Student: The target is a STAS/SEC14 domain-containing protein from Myxococcota.

Target sequence: MRHRTIPLSWPAVSYTLEPSVGRLIEARVFDLHTREEADEYSRRLAEVVSQMPKGVAPVLCADHRPVRIYPQPAADRLAELFTHMNSRLERVAILVSPTNATLGLQLDRIVREVRNERRHAFRAVPEALDHMRVSLDATEMARAERFLAEWTG

Starting binder: SKPKFLPSPAHRAEMRALRRKLQKLTIPQVIVEREAFAKRALAKKARLEKQGASDDESDKAFMDLGADLGVFLSVLEEKSQ

Predicted structure:
């Protein structure tokens, strides 16, 4: 059973991605099935990054726990986009459901291909938070923790 | 762009053999094999991390496992068309 019944107001979109407090960017992905959908996600991320103050490199908290799997066209495009974004983000934490072995392996491969110590996939909230703590202040960390707690599923 | 890890010629041969095996299976059978494979792959990752495997050893193993997962996904896409 999913962590909650899907309400009529549950997102009609494939993802959410918003600037948060300070350097923090919050994303939650529900599905990205096509190359075009992965492109839209990347363009939204780039837009939010471009809005950051000069000299501030953002930290992305990306919750992929709602995703079941990335079809190959989307996975291929995400791998390309992760490489492109490496220099624009200070640090990225990607959270994957610990019970989703297939998605975990997909993202582990993609993350390792880009060989960026600042981008990691995690299966536990505390580990994702510890990763971001290197770059975030206490207010930003408190918000990241609440953001990840808002999805239990 | 920076060079990526690429599967060795020997591993690519294993991937071709895997593809041939999966092509003979039904979609439900491939899904069962994919899930079993993914669980074994994550268990191997956990063992390597506990054993203190070097970053190079871990990277090669995880990239090969990811390439194998790609074979499963490619075959499923082919069968769904």
């Amino acid at each position: 059973m999913r962590h909650r019944t899907i309400p009529l107001s549950w997102p009609a979109v494939s993802y959410t991605l918003e600037p948060s407090v300070g350097r923090l960017i919050e994303a939650r992905v529900f599905d990205l099935h096509t190359r075009e959908e992965a492109d839209e996600y990347s363009r939204r991320l780039a837009e939010v990054v471009s809005q950051m103050p000069k000299g501030v490199a953002p930290v992305l908290c990306a919750d992929h726990r709602p995703v079941r799997i990335y079809p190959q066209p989307a996975a291929d495009r995400l791998a390309e986009l992760f490489t492109h974004m490496n220099s624009r983000l200070e640090r990225v934490a990607i959270l994957v459901s610990p019970t989703n072995a297939t998605l975990g392996l997909q993202l582990d491969r993609i993350v390792r291909e880009v060989r960026n110590e600042r981008r990691h996939a995690f299966r536990a909230v505390p580990e994702a938070l510890d990763h971001m703590r290197v770059s975030l202040d206490a207010t930003e960390m408190a918000r990241a923790e609440r953001f990840l707690a808002e999805w239990t599923g | 762009s920076k060079p990526k890890f690429l599967p060795s010629p020997a591993h690519r041969a294993e991937m071709r053999a895997l593809r041939r095996k999966l092509q003979k299976l039904t979609i439900p059978q491939v899904i069962v094999e994919r899930e079993a494979f993914a669980k074994r792959a994550l268990a191997k990752k956990a063992r390597l991390e506990k054993q203190g495997a070097s970053d190079d050893e871990s990277d090669k193993a995880f990239m090969d496992l990811g390439a194998d997962l790609g074979v499963f996904l490619s075959v499923l896409e082919e069968k769904s068309q």

Tutor: Nothing here is measured; all structures and effects on binding are a model's predictions.

Student: How does the first round, L65→A in the binder's helix 3, fare?

Tutor: It scores above the start and becomes the reference, the design that subsequent mutations build on. Leucine has no consistent target contact, while alanine grazes the target's L105, and binder A38 now rests against L105 too. The smaller side chain may let the helices settle closer.

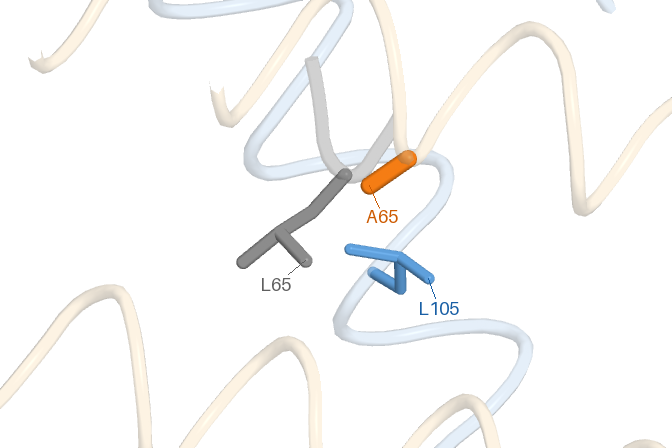
L65→A beside target L105, with the old side chain gray, the new one orange and target residues blue. Dashes in these pictures mark polar contacts in a single prediction; the discussion ignores those that don't recur across predictions.

Student: What about L73→V, farther along that helix?

Tutor: It underperforms in silico and is dropped. Leucine lies against the target's I69, which the shorter valine hardly reaches. Binder A65 gains packing with target L105, apparently too little to compensate.

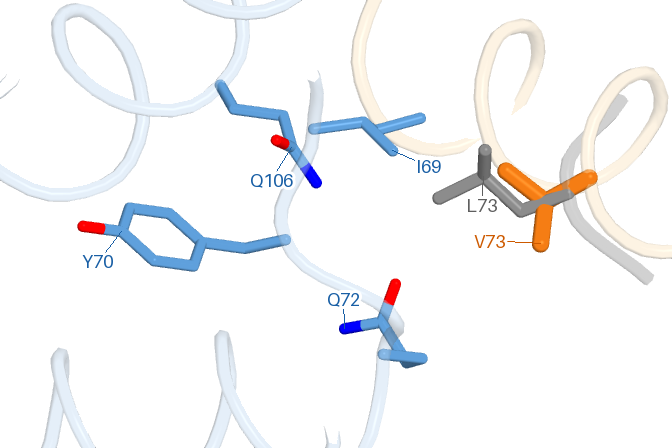
L73→V with target I69, Y70, Q72 and Q106.

Student: And L42→E in helix 2?

Tutor: The calculation strongly disfavors it. Leucine sits against the target's A101, L105 and R123; with glutamate, the binder cannot be placed reliably. A charge probably suits this largely nonpolar patch poorly.

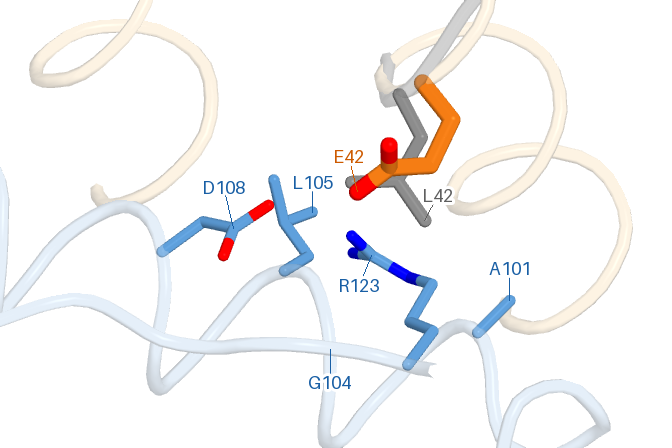
L42→E, overlaid on the reference pose, with target A101, L105 and R123.

Student: What does S58→V do in helix 3?

Tutor: The modelled interaction gets much stronger, and this becomes the reference. Serine only brushes the target's R112, whereas valine packs against it, and binder F62 gains contact with target L105. Arginine has a hydrocarbon stem, which a nonpolar neighbor plausibly supports better than a hydroxyl does.

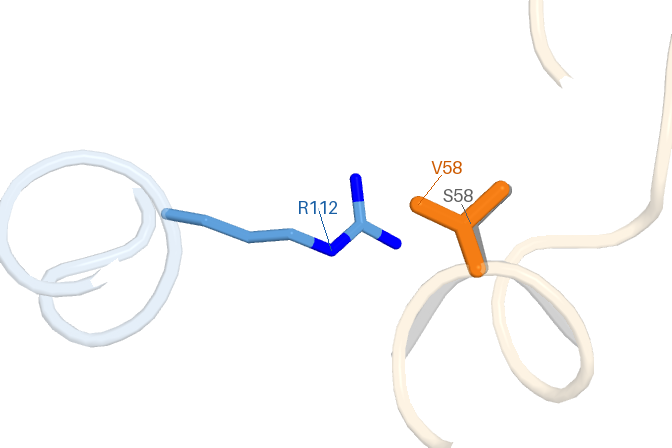
S58→V beside target R112.

Student: Back at position 42, how does L42→M do?

Tutor: It scores far below the reference. Leucine covers the target's A101, G104 and L105, but methionine keeps only L105. Although binder A38 and L69 gain contacts, being nonpolar seems insufficient here; leucine's branched shape may matter.

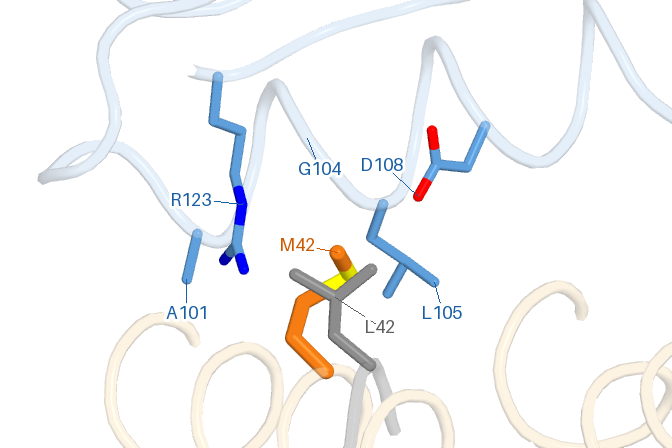
L42→M with target A101, G104 and L105.

Student: What happens with D59→E in helix 3?

Tutor: It is predicted to be very harmful. Both acids form salt bridges with the target's R112 and R115, so the contacts don't explain the drop. Perhaps the extra length strains the pairing.

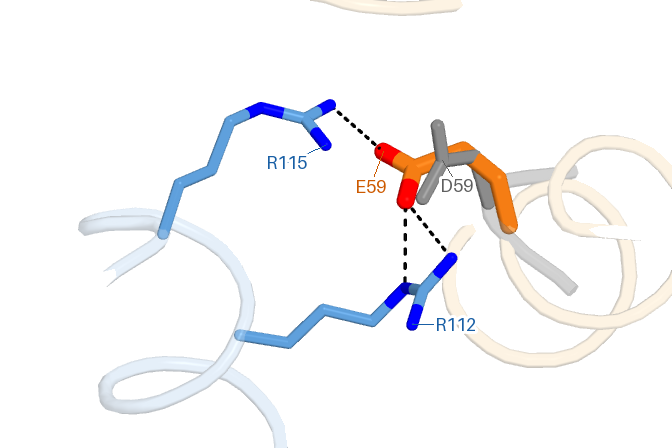
D59→E with target R112 and R115.

Student: And K45→R in helix 2?

Tutor: The modelled interaction gets weaker, so lysine stays. Arginine retains lysine's salt bridge to the target's D108 and adds packing there, which leaves the loss unexplained.

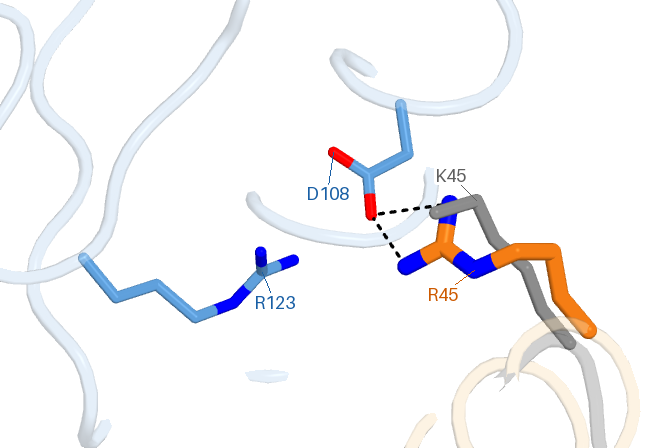
K45→R near target D108 and R123.

Student: How does the round with F37→L, also in helix 2, turn out?

Tutor: It is disfavored by the calculation. The ring leans on the target's L105, while leucine finds no lasting partner. Binder L42 also loses L105, though binder L69 picks it up. Phenylalanine's reach probably helps enclose that side chain.

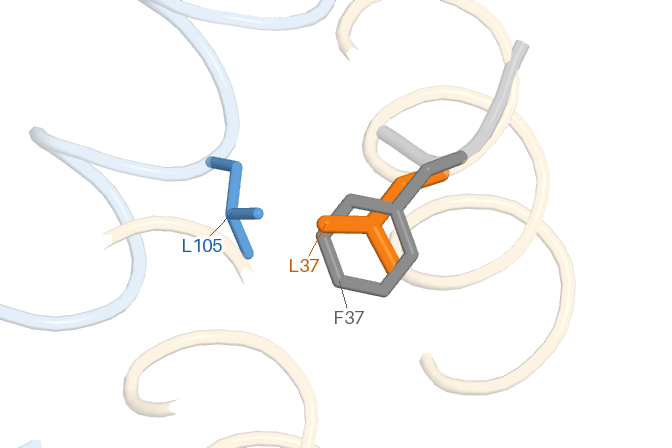
F37→L beside target L105.

Student: What about F62→D in helix 3?

Tutor: It underperforms badly in silico. Phenylalanine spans the target's L105, D108, R109 and R112, with a backbone hydrogen bond to R109. Aspartate contacts only R112, forming a salt bridge, while binder D55 loses its bonds to that arginine and binder K45 brings a like charge near it. The new ion pair seems a poor trade for a broad aromatic surface.

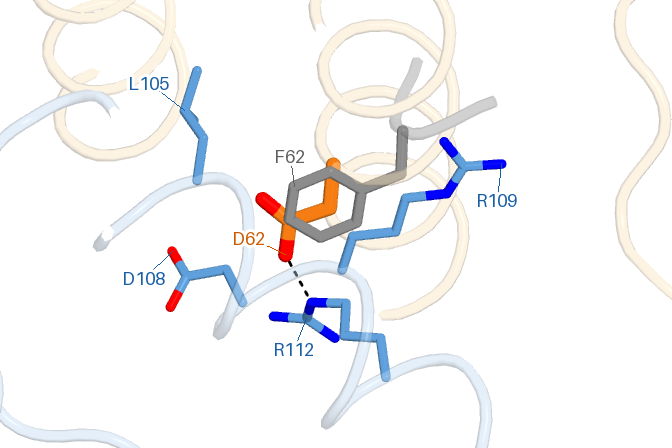
F62→D with target L105, D108, R109 and R112.

Student: How does E35→T in helix 2 compare?

Tutor: It scores far below the reference. Glutamate hydrogen-bonds to the backbone of target A101 and T102, and to the T102 side chain. With threonine, the model finds no trustworthy binding arrangement. The long carboxylate likely anchors the start of that target helix in a way a short, neutral residue cannot.

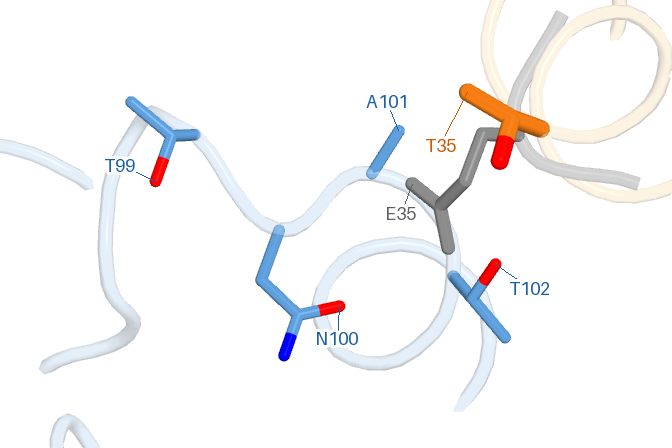
E35→T with target T99, N100, A101 and T102.

Student: And L73→F in helix 3?

Tutor: It is predicted to be harmless but no help, so leucine stays. In this reference, leucine only skims the target's I69, Q72 and Q106, whereas the ring packs against I69 and Q106. Binder E35 and A38 gain packing too, but binder R34 loses its hydrogen bond to target T102, and binder L42 leaves target G104. These shifts may cancel.

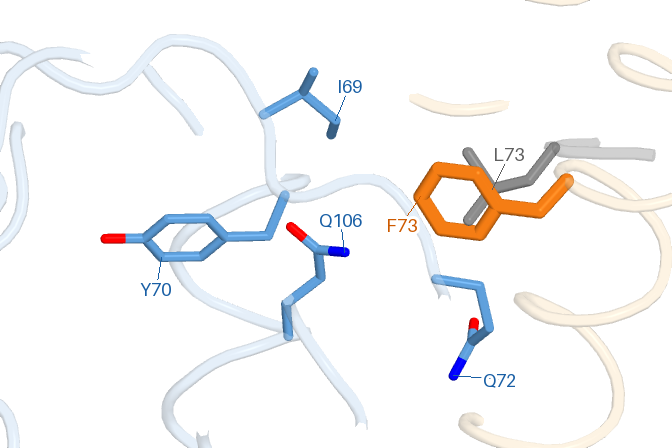
L73→F with target I69, Y70, Q72 and Q106.

Student: What comes of G66→S in the same helix?

Tutor: The calculation disfavors it. Glycine and serine both make only glancing contact with the target's R109, so the contacts offer no clear reason.

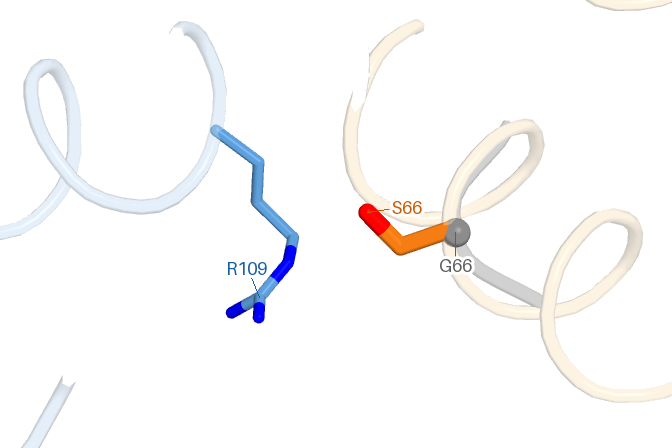
G66→S beside target R109.

Student: Returning to position 59, what about D59→Q?

Tutor: The modelled interaction gets much weaker. Aspartate's salt bridges to the target's R112 and R115 give way to faint contacts, although binder L42 gains target R123. Lost charge may contribute, but glutamate also fares poorly, suggesting that aspartate's length matters as well.

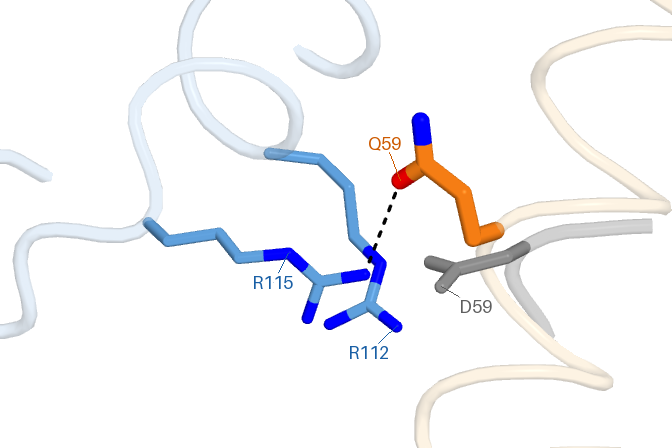
D59→Q with target R112 and R115.

Student: And D55→R, a helical turn away?

Tutor: That mutation is predicted to be harmful. Aspartate makes a salt bridge and a backbone hydrogen bond with the target's R112. Arginine rests against target R115 but puts positive charge near both arginines, which presumably repel it.

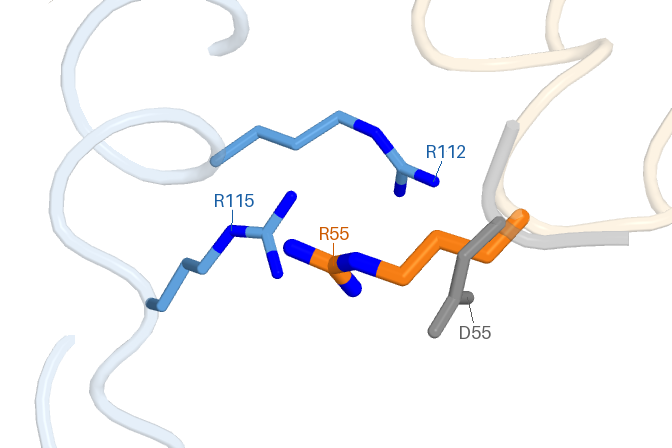
D55→R with target R112 and R115.

Student: How does A38→L in helix 2 fare?

Tutor: It scores far below the reference. Alanine nestles against the target's A101 and L105, and the leucine variant has no dependable placement. There may be room for little more than a methyl group.

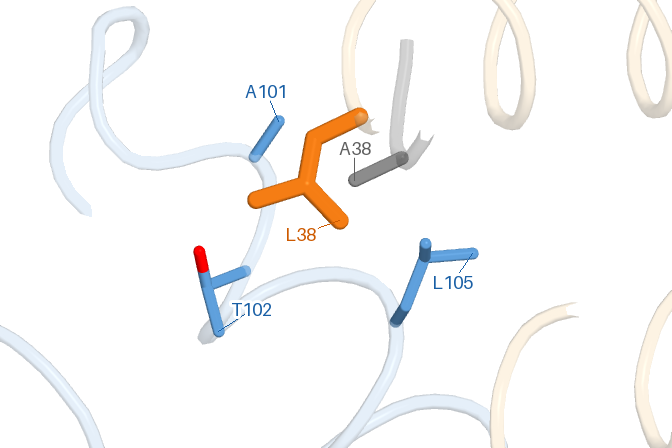
A38→L with target A101, T102 and L105.

Student: What about A38→F?

Tutor: It too is heavily disfavored by the calculation. In place of alanine's fit against target A101 and L105, the model leaves the complex uncertain. Both larger residues point toward crowding, though neither shows it directly.

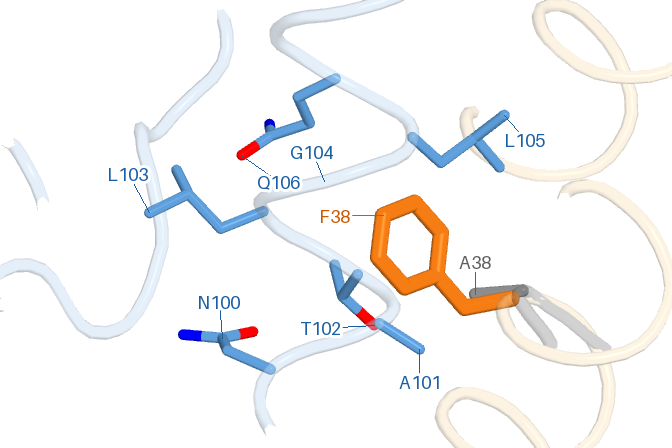
A38→F, overlaid on the reference pose, with target A101, T102, L105 and their neighbors.

Student: And M63→D in helix 3?

Tutor: It outperforms the reference in silico and replaces it. Methionine has no persistent target contact, while aspartate lightly touches the target's R109. Binder S1 also gains a hydrogen bond to target E113, and binder L42 meets target D108. An acid may complement this arginine-rich surface, although it forms no salt bridge.

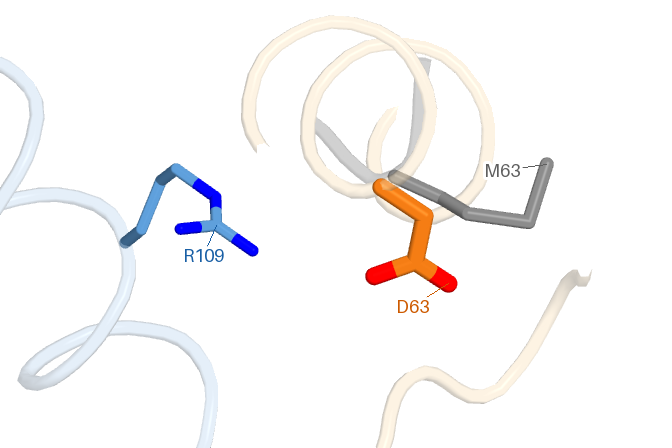
M63→D beside target R109.

Student: Which design ranks highest overall?

Tutor: The one carrying S58→V + M63→D + L65→A. It scores far above the start, and its interface is predicted with confidence.

Its sequence: SKPKFLPSPAHRAEMRALRRKLQKLTIPQVIVEREAFAKRALAKKARLEKQGASDDEVDKAFDDAGADLGVFLSVLEEKSQ

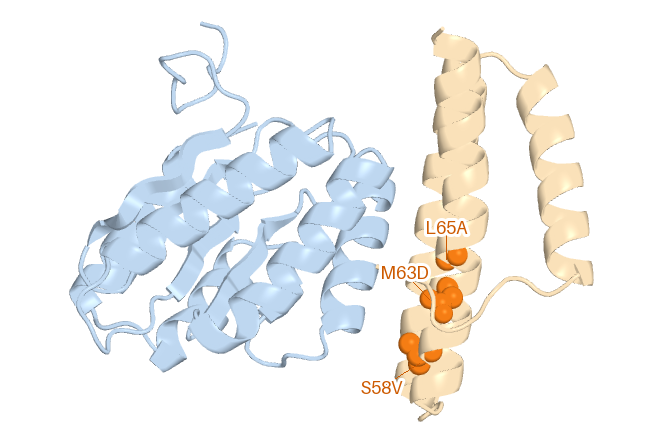
The final complex, with the target pale blue, the binder pale orange and the side chains of S58→V + M63→D + L65→A as orange spheres.

Student: So what does this target want from a binder?

Tutor: The predictions favor a closely fitted nonpolar surround for the target's L105, made by binder F37, A38, A41, L42, F62 and A65. That means rings at 37 and 62, leucine at 42, and small side chains at 38 and 65. Nearby, binder R34 and E35 hydrogen-bond to target T102, with E35 also holding the target's backbone.

Toward the target's R109, R112 and R115, they favor aspartates at binder positions 55, 59 and 63, with valine at 58 for packing. They disfavor bulk at 38, acids at 42 or 62, positive charge at 55, and shorter residues at 35 or 73. Even the conservative L42→M, K45→R, D59→E and G66→S weaken the modelled interaction, so length and shape appear to matter alongside chemistry.